Shaping a minibinder against an IclR family regulator

The target is a DNA-binding transcriptional regulator of the IclR family, from Actinomycetes, and the sequence here may cover only one domain. Its binding site consists mostly of loops, which offer exposed backbone, small hydrophobic patches and scattered charges.

Target sequence: MGAAPRTEQAGQAELEPTGDRDSRRGGAAEGDPGVTAPSPAAYRAGLLLELLARRSEPLLLTALAAELGLAKSSVLNLLVSLEASGMVRRTPGGWVLGYKVLELSRAALTSTEVVGEFHRATTASRELVGETVVLAVLDGADVVYVARHDGQQPARYVNEIGTRNPAVVTALGRAMLAGLSDDELERRLGDTEQLPVRTSRSLRTVEQLRSDLDAVRERGYSIDDEQGVPGIRCFGVPVGSPGSPTAVSVSFVADRLTPELETSIVAGLTRLAARLRRAEPS

The starting binder, with 94 residues and three helices: MLFNFLREIANYSLEELKEELKEVKKDKERWEKDKAEVEKDYKENSKNNEKLQRYFREFERFSRGMDRDFNFMIRVLEEEIEEVEREERRRRRR

Computed backbone of the complex, before any changes:
């Protein structure tokens, strides 16, 4: 019986199940705060796929059930359904993501031409060839990393393709957020004044973010000054796709910064962004 | 991910390894201060706010990753330095 409404704002409660399982799992349908997903099974299947993506080893049914806070029979039903569509597969050590995920990821990128041009342009760029350069998209309030060029300059940390971070803590994200209308920005951030935070230097409030985005618009590029990861600075430039914002960035060890490096990287990123705009399909 | 870190240090000299270890330890110390400050802010401000509670859980996962990565980098650098120093002592002993 499962009307599952349960988190906390308009949560209509399918939440009276009964008894029991819900109880403990009451918060399991966690999308936005206080919003229950219209199809709990579809939402939970997404959570299961995310859990498998985050772990480096196969997971047994019992571990999946414990991590998700769901009954084993419910998780098994999800697994069998996802296996039938190729989204998960069974190995001797447990369950892992299936190969359908690769097919879907290719389709989600919409244009392999932009990714190919990213690699060609960074390799040919005097300013960028030695740097760690990333291409990302904006998805909701997060950036998702879709391509990376690894130069020889030390970067210590790099963003893995297919992972995500809050847009507001990244140069990529703030480059893209600066191009949004006020209404669209508010829709993505939601109704809280406070932002997700990663370091003591991260922006804390929407008011601080708006000031930063004004500076991004005026300057023409974003700056991450150790706000995502200690010891790392980034510059970001938007590529400017109206329906699917994208951006490019360079990340580098903060101690390398000089005015000359900043000028060089920003010039290279600006040229890269211009090439990628021309490569976008119409 | 630390894949590039292992590749980057693979050809470091002993002096470069030692300098990198100093920098990583300095960054870890800054991280520990940042972590404590951010945790305090979340604990004080997230009560009765589901969105901040979600941000705090996300921060906790991020924090565990950062802790693991710093510890890994330090361990690998210390092991490499020790190995290089041991080899140099063997060569000098006649």
């Amino acid at each position: 019986m499962g009307a599952a409404p349960r988190t906390e704002q308009a949560g209509q409660a399918e939440l009276e199940p009964t008894g029991d399982r819900d109880s403990r799992r009451g918060g399991a349908a966690e999308g936005d705060p206080g919003v229950t997903a219209p199809s709990p099974a579809a939402y939970r299947a997404g959570l299961l796929l995310e859990l498998l993506a985050r772990r480096s080893e196969p997971l047994l049914l019992t571990a999946l059930a414990a991590e998700l806070g769901l009954a084993k029979s419910s998780v098994l039903n999800l697994l069998v359904s996802l296996e039938a569509s190729g989204m998960v597969r069974r190995t001797p050590g447990g369950w892992v993501l299936g190969y359908k995920v690769l097919e879907l990821s290719r389709a989600a990128l919409t244009s392999t031409e932009v990714v190919g041009e990213f690699h060609r342009a960074t390799t040919a760029s005097r300013e960028l060839v030695g740097e760690t350069v990333v291409l990302a998209v904006l998805d909701g309030a997060d950036v998702v990393y879709v391509a990376r060029h690894d130069g020889q300059q030390p970067a210590r940390y790099v963003n893995e393709i297919g992972t995500r971070n809050p847009a507001v803590v990244t140069a990529l994200g703030r480059a893209m957020l600066a191009g949004l209308s006020d209404d669209e920005l508010e829709r993505r951030l939601g109704d809280t004044e406070q932002l997700p935070v990663r370091t003591s230097r991260s922006l804390r409030t929407v008011e601080q973010l708006r000031s930063d985005l004004d500076a991004v618009r005026e300057r023409g590029y974003s700056i991450d000054d150790e706000q995502g990861v200690p010891g790392i600075r980034c510059f970001g430039v938007p590529v400017g796709s109206p329906g699917s914002p994208t951006a490019v960035s360079v990340s580098f060890v903060a101690d390398r910064l000089t005015p000359e490096l900043e000028t060089s990287i920003v010039a290279g990123l600006t040229r890269l962004a211009a090439r990628l705009r021309r490569a976008e399909p119409s | 991910m630390l894949f590039n870190f292992l590749r980057e240090i693979a050809n470091y000299s002993l002096e470069e390894l030692k300098e990198e270890l100093k920098e990583v330890k300095k960054d870890k110390e800054r991280w520990e201060k940042d972590k404590a400050e951010v945790e305090k802010d979340y604990k004080e401000n997230s009560k009765n706010n589901e969105k901040l509670q979600r941000y705090f859980r996300e921060f906790e996962r991020f924090s565990r990753g950062m802790d693991r990565d710093f510890n890994f980098m330090i361990r690998v650098l210390e092991e490499e330095i020790e190995e290089v120093e041991r080899e140099e002592r063997r060569r000098r002993r006649r």

Every structure and every effect on binding described here is computed, not measured.

At the start, the binder's first helix lies along the target loop from Pro154 to Glu160. Its second helix reaches from target Arg156 to Arg204, passing Thr199 and Ser200. Its third helix rests aromatic side chains on target Leu195, Pro196 and Arg198. Each variant changes the binder and is compared with the reference, the best design so far.

What happens if Phe5 in the first helix goes to Tyr, and Tyr55 in the third to Trp? The pair is predicted to impair binding severely. Phe5 has no lasting contact in the reference, while Tyr55 lies against target Leu195 and Pro196. The variant cannot be placed reliably on the target. Trp may be too bulky for that patch, but this variant alone cannot separate the changes.

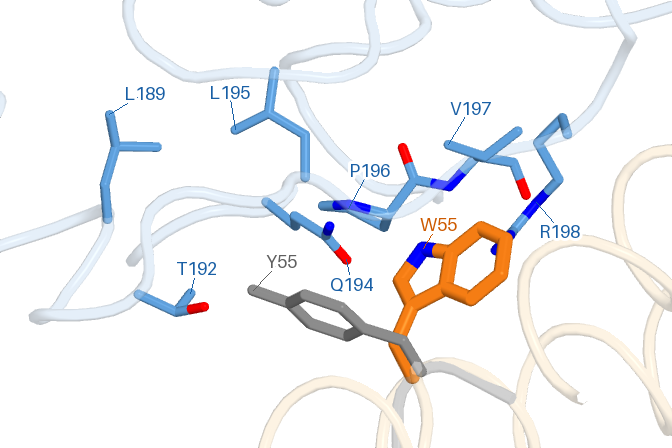
Tyr55 to Trp is overlaid on the reference pose, with the old side chain gray, the new one orange, and target residues including Leu195 and Pro196 blue. Throughout, dashed lines are the polar contacts of just the one model drawn; a bond that most other predictions lack is treated as absent in the text.

How about Arg30 to Gln and Asp34 to Glu in the second helix, with Lys51 to Ala in the third? This is predicted to be very harmful. In the reference, Arg30 forms a salt bridge with target Glu226, Asp34 hydrogen bonds to target Ser200, and Lys51 bonds to the backbone of target Leu189. The variant has no dependable pose, perhaps because it disturbs several polar anchors at once.

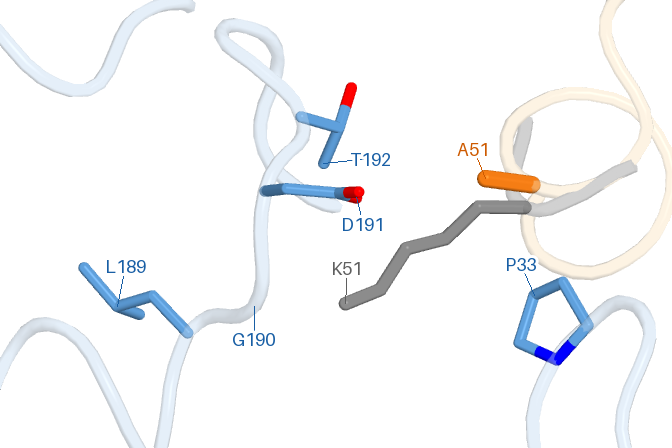
Lys51 to Ala is overlaid on the reference pose near target Leu189 and Thr192.

What of Glu20 to Gln in the second helix, with Tyr55 to Asp and Phe62 to Tyr in the third? Together they are predicted to impair binding. Gln20 gives up the salt bridge to target Arg156, and Asp55 keeps target Pro196 but loses Leu195. Tyr62 stays on target Arg198 and adds a hydrogen bond to the Gly228 backbone, yet the binder shifts and its Lys51 lets go of target Leu189. The new bond apparently cannot repay the losses.

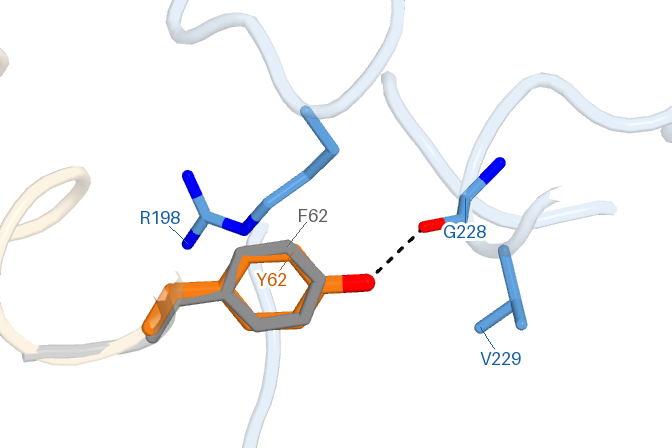
Phe62 to Tyr is shown with target Arg198, Gly228 and Val229.

Suppose Glu8 in the first helix goes to Ala, alongside Tyr55 to Trp? Binding is predicted to be greatly impaired, and no trustworthy pose emerges. Glu8 hydrogen bonds to the backbone of target Ala155 and Arg156, which a methyl side chain cannot do. Trp55 may also fit poorly where Tyr meets target Leu195 and Pro196, so either change could be responsible.

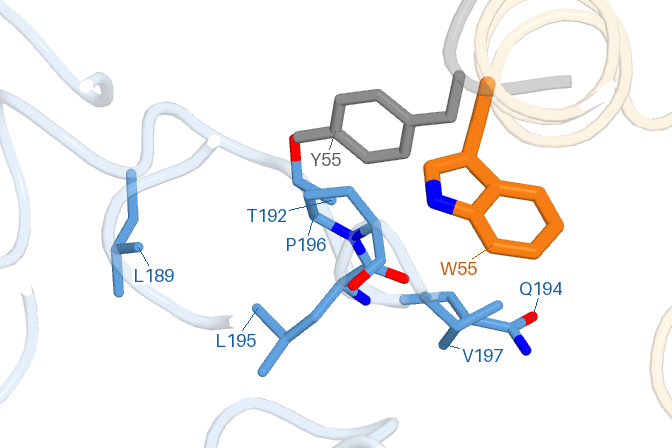
Tyr55 to Trp is shown with target Gln194, Leu195, Pro196 and Val197.

What follows from Asp34 to Trp, with Arg57 to Ser and Asp69 to Lys in the third helix? The prediction is a large impairment, with the binder's placement left uncertain. Arg57 and Asp69 only graze target Glu30 and Tyr157, respectively, whereas Asp34 fits against target Thr199 and bonds to the side chain and backbone of Ser200. A large ring in that polar spot is the likeliest cause, though it is not tested alone.

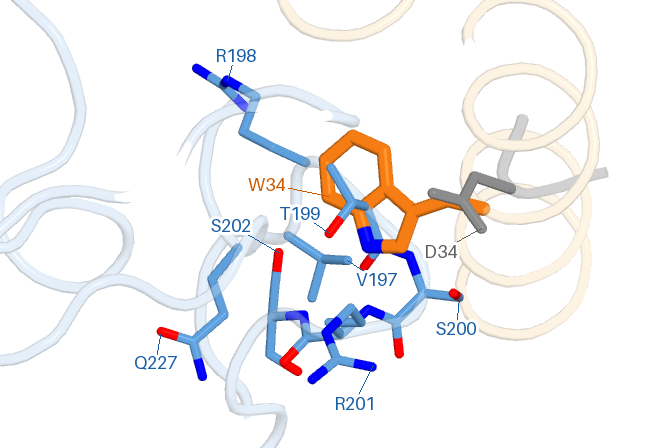
Asp34 to Trp is overlaid on the reference pose beside target Thr199, Ser200 and Arg201.

And Phe5 to Tyr by itself? It is predicted to improve binding, and this variant becomes the reference. Where Phe made no lasting contact, Tyr brushes target Arg156. The pose shifts, bringing binder Phe70 onto target Tyr157, while target Pro230 gains binder Asp34 as a neighbor and loses Met66. The benefit may come from this resettling. The result also points to Trp55 as the harmful change in the first variant.

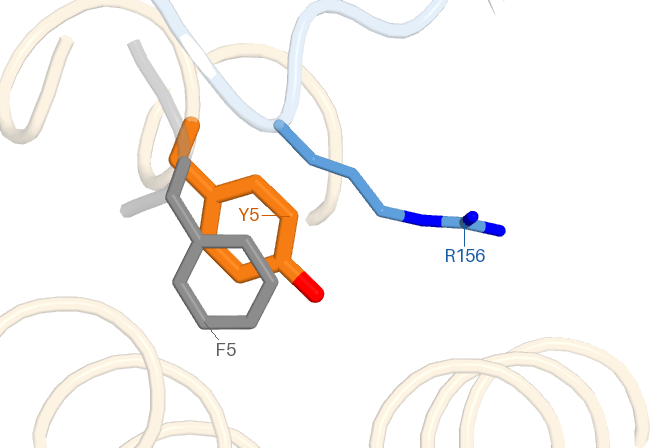
Phe5 to Tyr is shown with target Arg156.

With Tyr5 in place, what do Val24 to Ala in the second helix and Phe59 to Leu in the third do? They are predicted to be harmful. Ala24 loses a faint contact with target Arg156, while Leu59 keeps target Arg198 and adds Val197. Nearby, binder Val38 leaves Val197, and binder Tyr42 moves its hydrogen bond from that residue's backbone to target Leu195. The Phe ring may help keep these neighbors aligned.

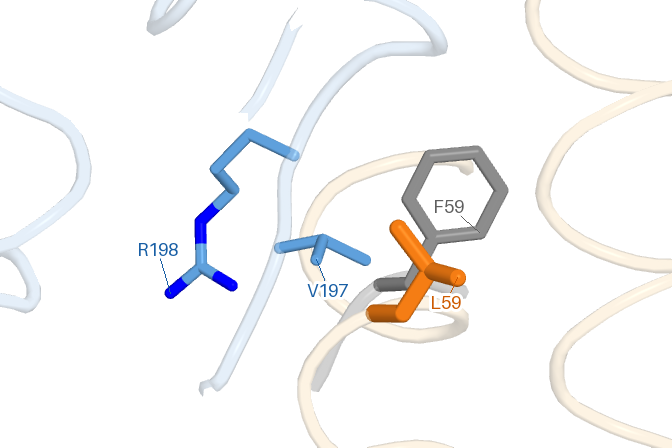
Phe59 to Leu is shown with target Val197 and Arg198.

How does Phe62 to His fare alone? This single change is predicted to impair binding sharply. His still lies on target Arg198, but the binder moves, its Glu8 leaves target Pro154, and its Tyr42 loses the bond to target Val197. A smaller, more polar ring seems to seat the third helix less well, with effects far from the change.

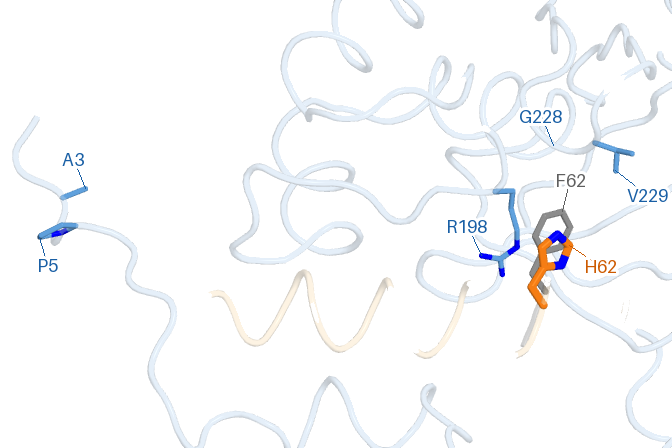
Phe62 to His is shown with target Arg198, Gly228 and Val229.

What if Asp41 in the second helix goes to Met, and Met66 in the third to Leu? The combination is predicted to be helpful, and both changes enter the reference. Met41 trades a salt bridge with target Arg204 for packing against Gln194 and Val197, and binder Glu37 takes over the bridge as the pose shifts. Leu66 keeps target Val229 but loses Tyr157, and binder Phe62 now reaches Val229 too. Adding nonpolar contact while keeping the arginine paired plausibly explains the gain, though neither change can claim it alone.

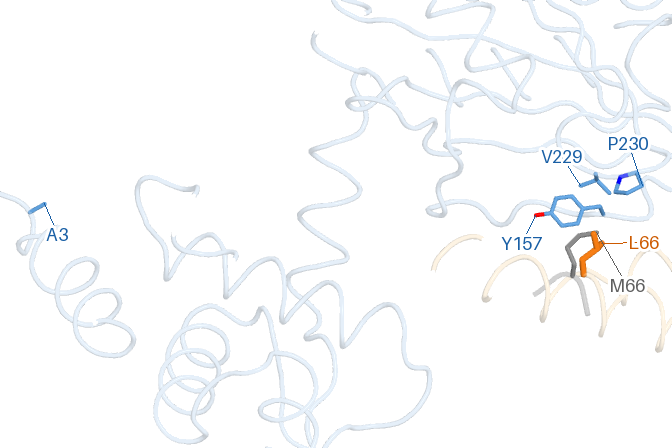
Met66 to Leu is shown with target Tyr157, Val229 and Pro230.

What comes of Tyr55 to Thr, with Leu66 back to Met? A large loss of binding is predicted. Met66 regains target Tyr157, but Thr55 touches only target Pro196, without Leu195. Binder Lys51 loses its bond to target Leu189, and binder Phe62 leaves target Val229. The Asp55 variant showed the same losses at positions 55 and 51, suggesting that a short side chain cannot span this patch.

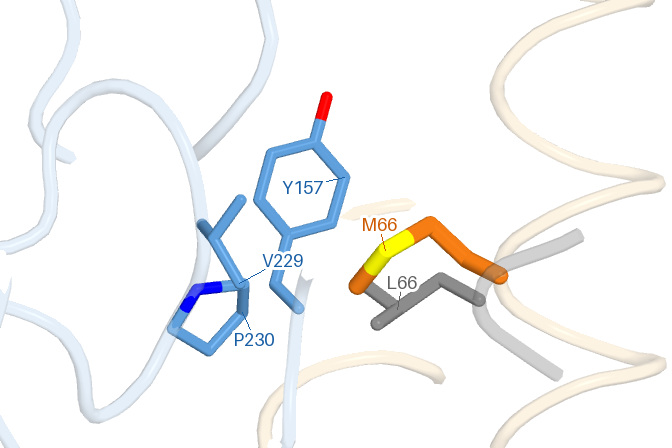
Leu66 to Met is shown with target Tyr157, Val229 and Pro230.

How would Glu23 to Asp in the second helix and Leu66 to Glu turn out? They are predicted to be very harmful, leaving no reliable pose. Glu23 sits near the like charge of target Asp255, and Asp retains that charge. Glu66 puts a carboxylate where Leu meets target Val229, and drawing a charge out of water onto a nonpolar surface is probably costly.

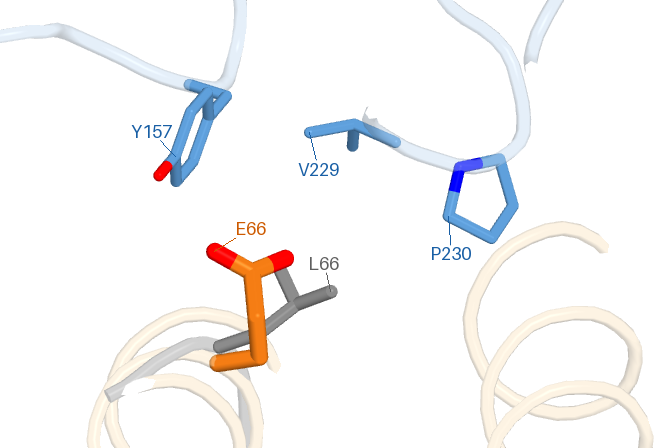
Leu66 to Glu is overlaid on the reference pose near target Tyr157, Val229 and Pro230.

What about Glu37 to Arg and Tyr42 to Phe, both in the second helix? Predicted binding is severely impaired, and the binder finds no settled position. Arg37 would face target Arg204 with a like charge in place of a salt bridge. Phe42 lacks the hydroxyl that bonds to the backbone of target Val197. From this pair alone, either loss could matter.

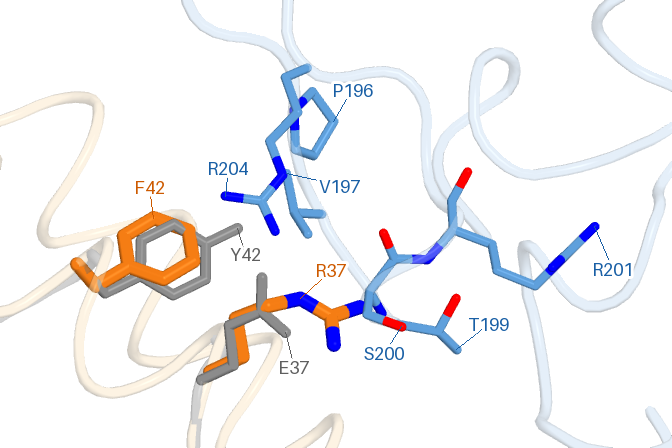
Glu37 to Arg and Tyr42 to Phe are overlaid on the reference pose near target Val197 and Arg204.

Does Glu50 to Ile, early in the third helix, make a difference? It is predicted to be harmless but no help, so the reference stays. Although Glu50 touches target Pro33 in the starting design, neither side chain holds a steady contact in this comparison, which probably explains the tolerance.

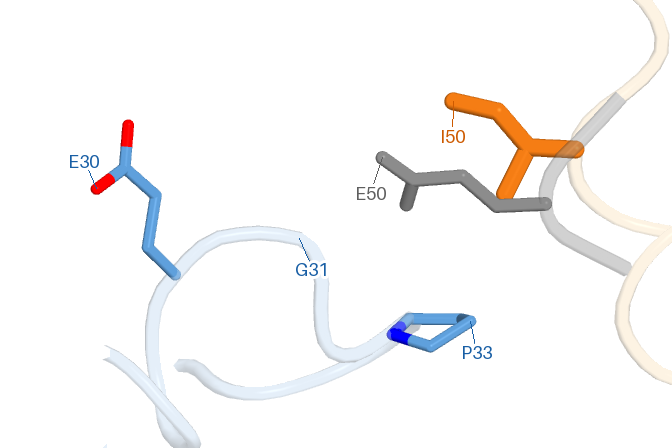
Glu50 to Ile is shown with target Glu30, Gly31 and Pro33.

Where do Lys51 to Asn and Phe62 to Leu lead? They are predicted to impair binding greatly. The shorter Asn51 loses target Leu189 and Thr192. Whereas Phe62 nestles among target Tyr157, Arg198 and Val229, Leu only skims Arg198 and Asn165. The pose shifts, and binder Tyr55 exchanges target Leu195 for Pro166. Both replacements appear to lack the reach of the originals.

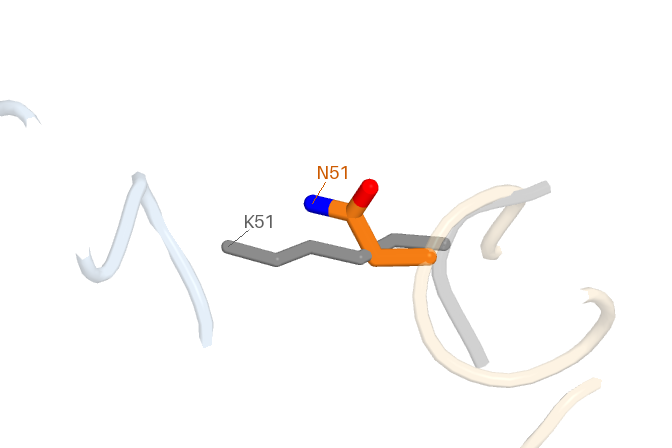
Lys51 to Asn is shown with the earlier binder overlaid on the new pose and no target residue near enough to draw.

What if Tyr42 to Phe is paired with Glu23 to Val? The predicted effect is neutral, and neither change is kept. Val23 rests against target Asp255 without the charge repulsion, and Phe42 replaces the bond to target Val197 with packing. Binder Met1 and Leu2 gain contacts while Val24 and Leu66 lose some. The hydroxyl thus seems dispensable here, which casts suspicion on Arg37 in the earlier pair, although Val23 could be masking a cost.

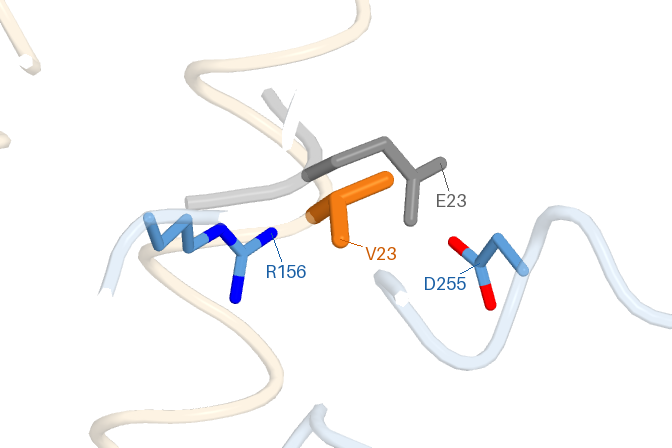
Glu23 to Val is shown with target Arg156 and Asp255.

What happens with a change in each helix, Glu8 to Gln, Asp27 to Tyr and Met73 to Asn? The set is predicted to improve binding and becomes the reference. Glu8 had come to rest on target Gln152 alone, whereas Gln8 lies along Gln152 to Pro154 and hydrogen bonds to the backbone of Gly151, Gln153 and Ala155. Tyr27 gives up a salt bridge with target Arg156 to cover Pro230 and Gly231 and bond to Asp255. Asn73 replaces packing on target Arg156 with a bond to its backbone. Amides both donate and accept hydrogen bonds, which may suit this loop, but the credit belongs to the set.

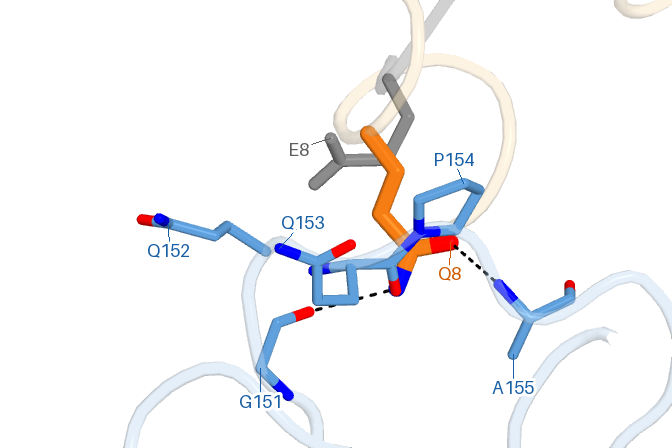
Glu8 to Gln is shown with the target loop from Gly151 to Ala155.

How does the binder respond to Asn11 to Arg, in the loop after its first helix? Predicted binding is essentially unchanged, and the reference stands. Neither side chain engages the target steadily, so the added charge seems to have no partner.

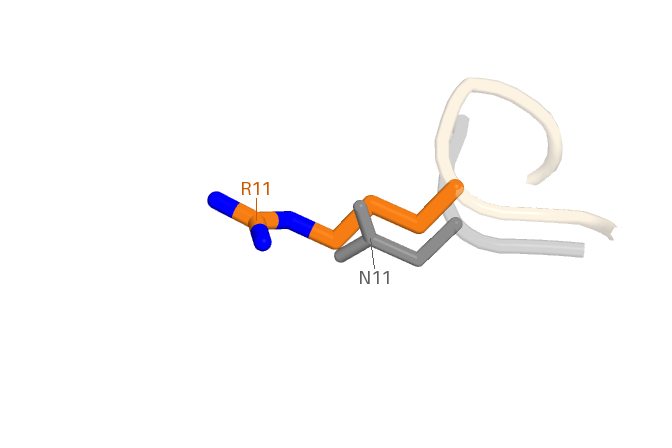
Asn11 to Arg is shown with no target residue close enough to draw.

The best design overall carries Tyr5, Gln8, Tyr27, Met41, Leu66 and Asn73, and is predicted to bind far better than the start, with a confidently modelled interface.

Its sequence: MLFNYLRQIANYSLEELKEELKEVKKYKERWEKDKAEVEKMYKENSKNNEKLQRYFREFERFSRGLDRDFNFNIRVLEEEIEEVEREERRRRRR

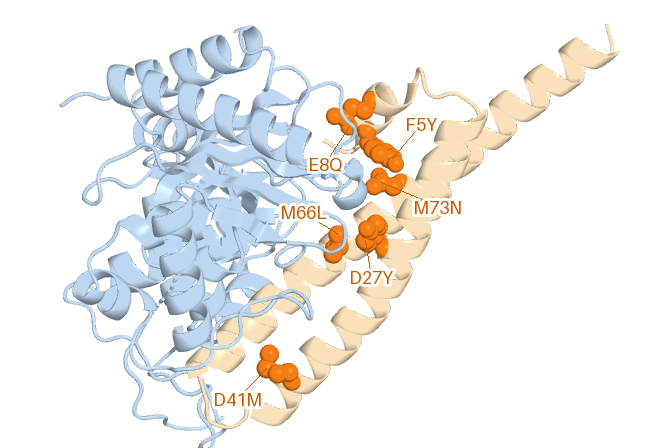
The final complex shows the target in pale blue and the binder in pale orange, with side chains that differ from the start as orange spheres.

What, then, does this target want? Along its loop from Gly151 to Arg156, the predictions favor amides that bond to backbone, as binder Gln8 and Asn73 do, with Tyr preferred to Phe at binder position 5. They favor aromatic rings at binder positions 55, 59 and 62, with Tyr across target Leu195 and Pro196 and the two Phe residues on Arg198. Binder Met41 on target Val197, Leu66 on target Val229 and Tyr27 on target Pro230 supply further packing, though each arrived with other changes.

Around that packing, the favored design pairs binder Glu20, Arg30 and Glu37 with target Arg156, Glu226 and Arg204, respectively. It also keeps a small polar Asp34 at target Ser200 and a long Lys51 reaching target Leu189. The predictions argue most directly against Trp at binder position 55 and His at 62. From combined changes, they also discourage short side chains at 51 and 55, Leu at 59 or 62, bulk at 34, a positive charge at 37 and a negative one at 66. Binder positions 11 and 50 tolerate the changes tried, with no predicted gain.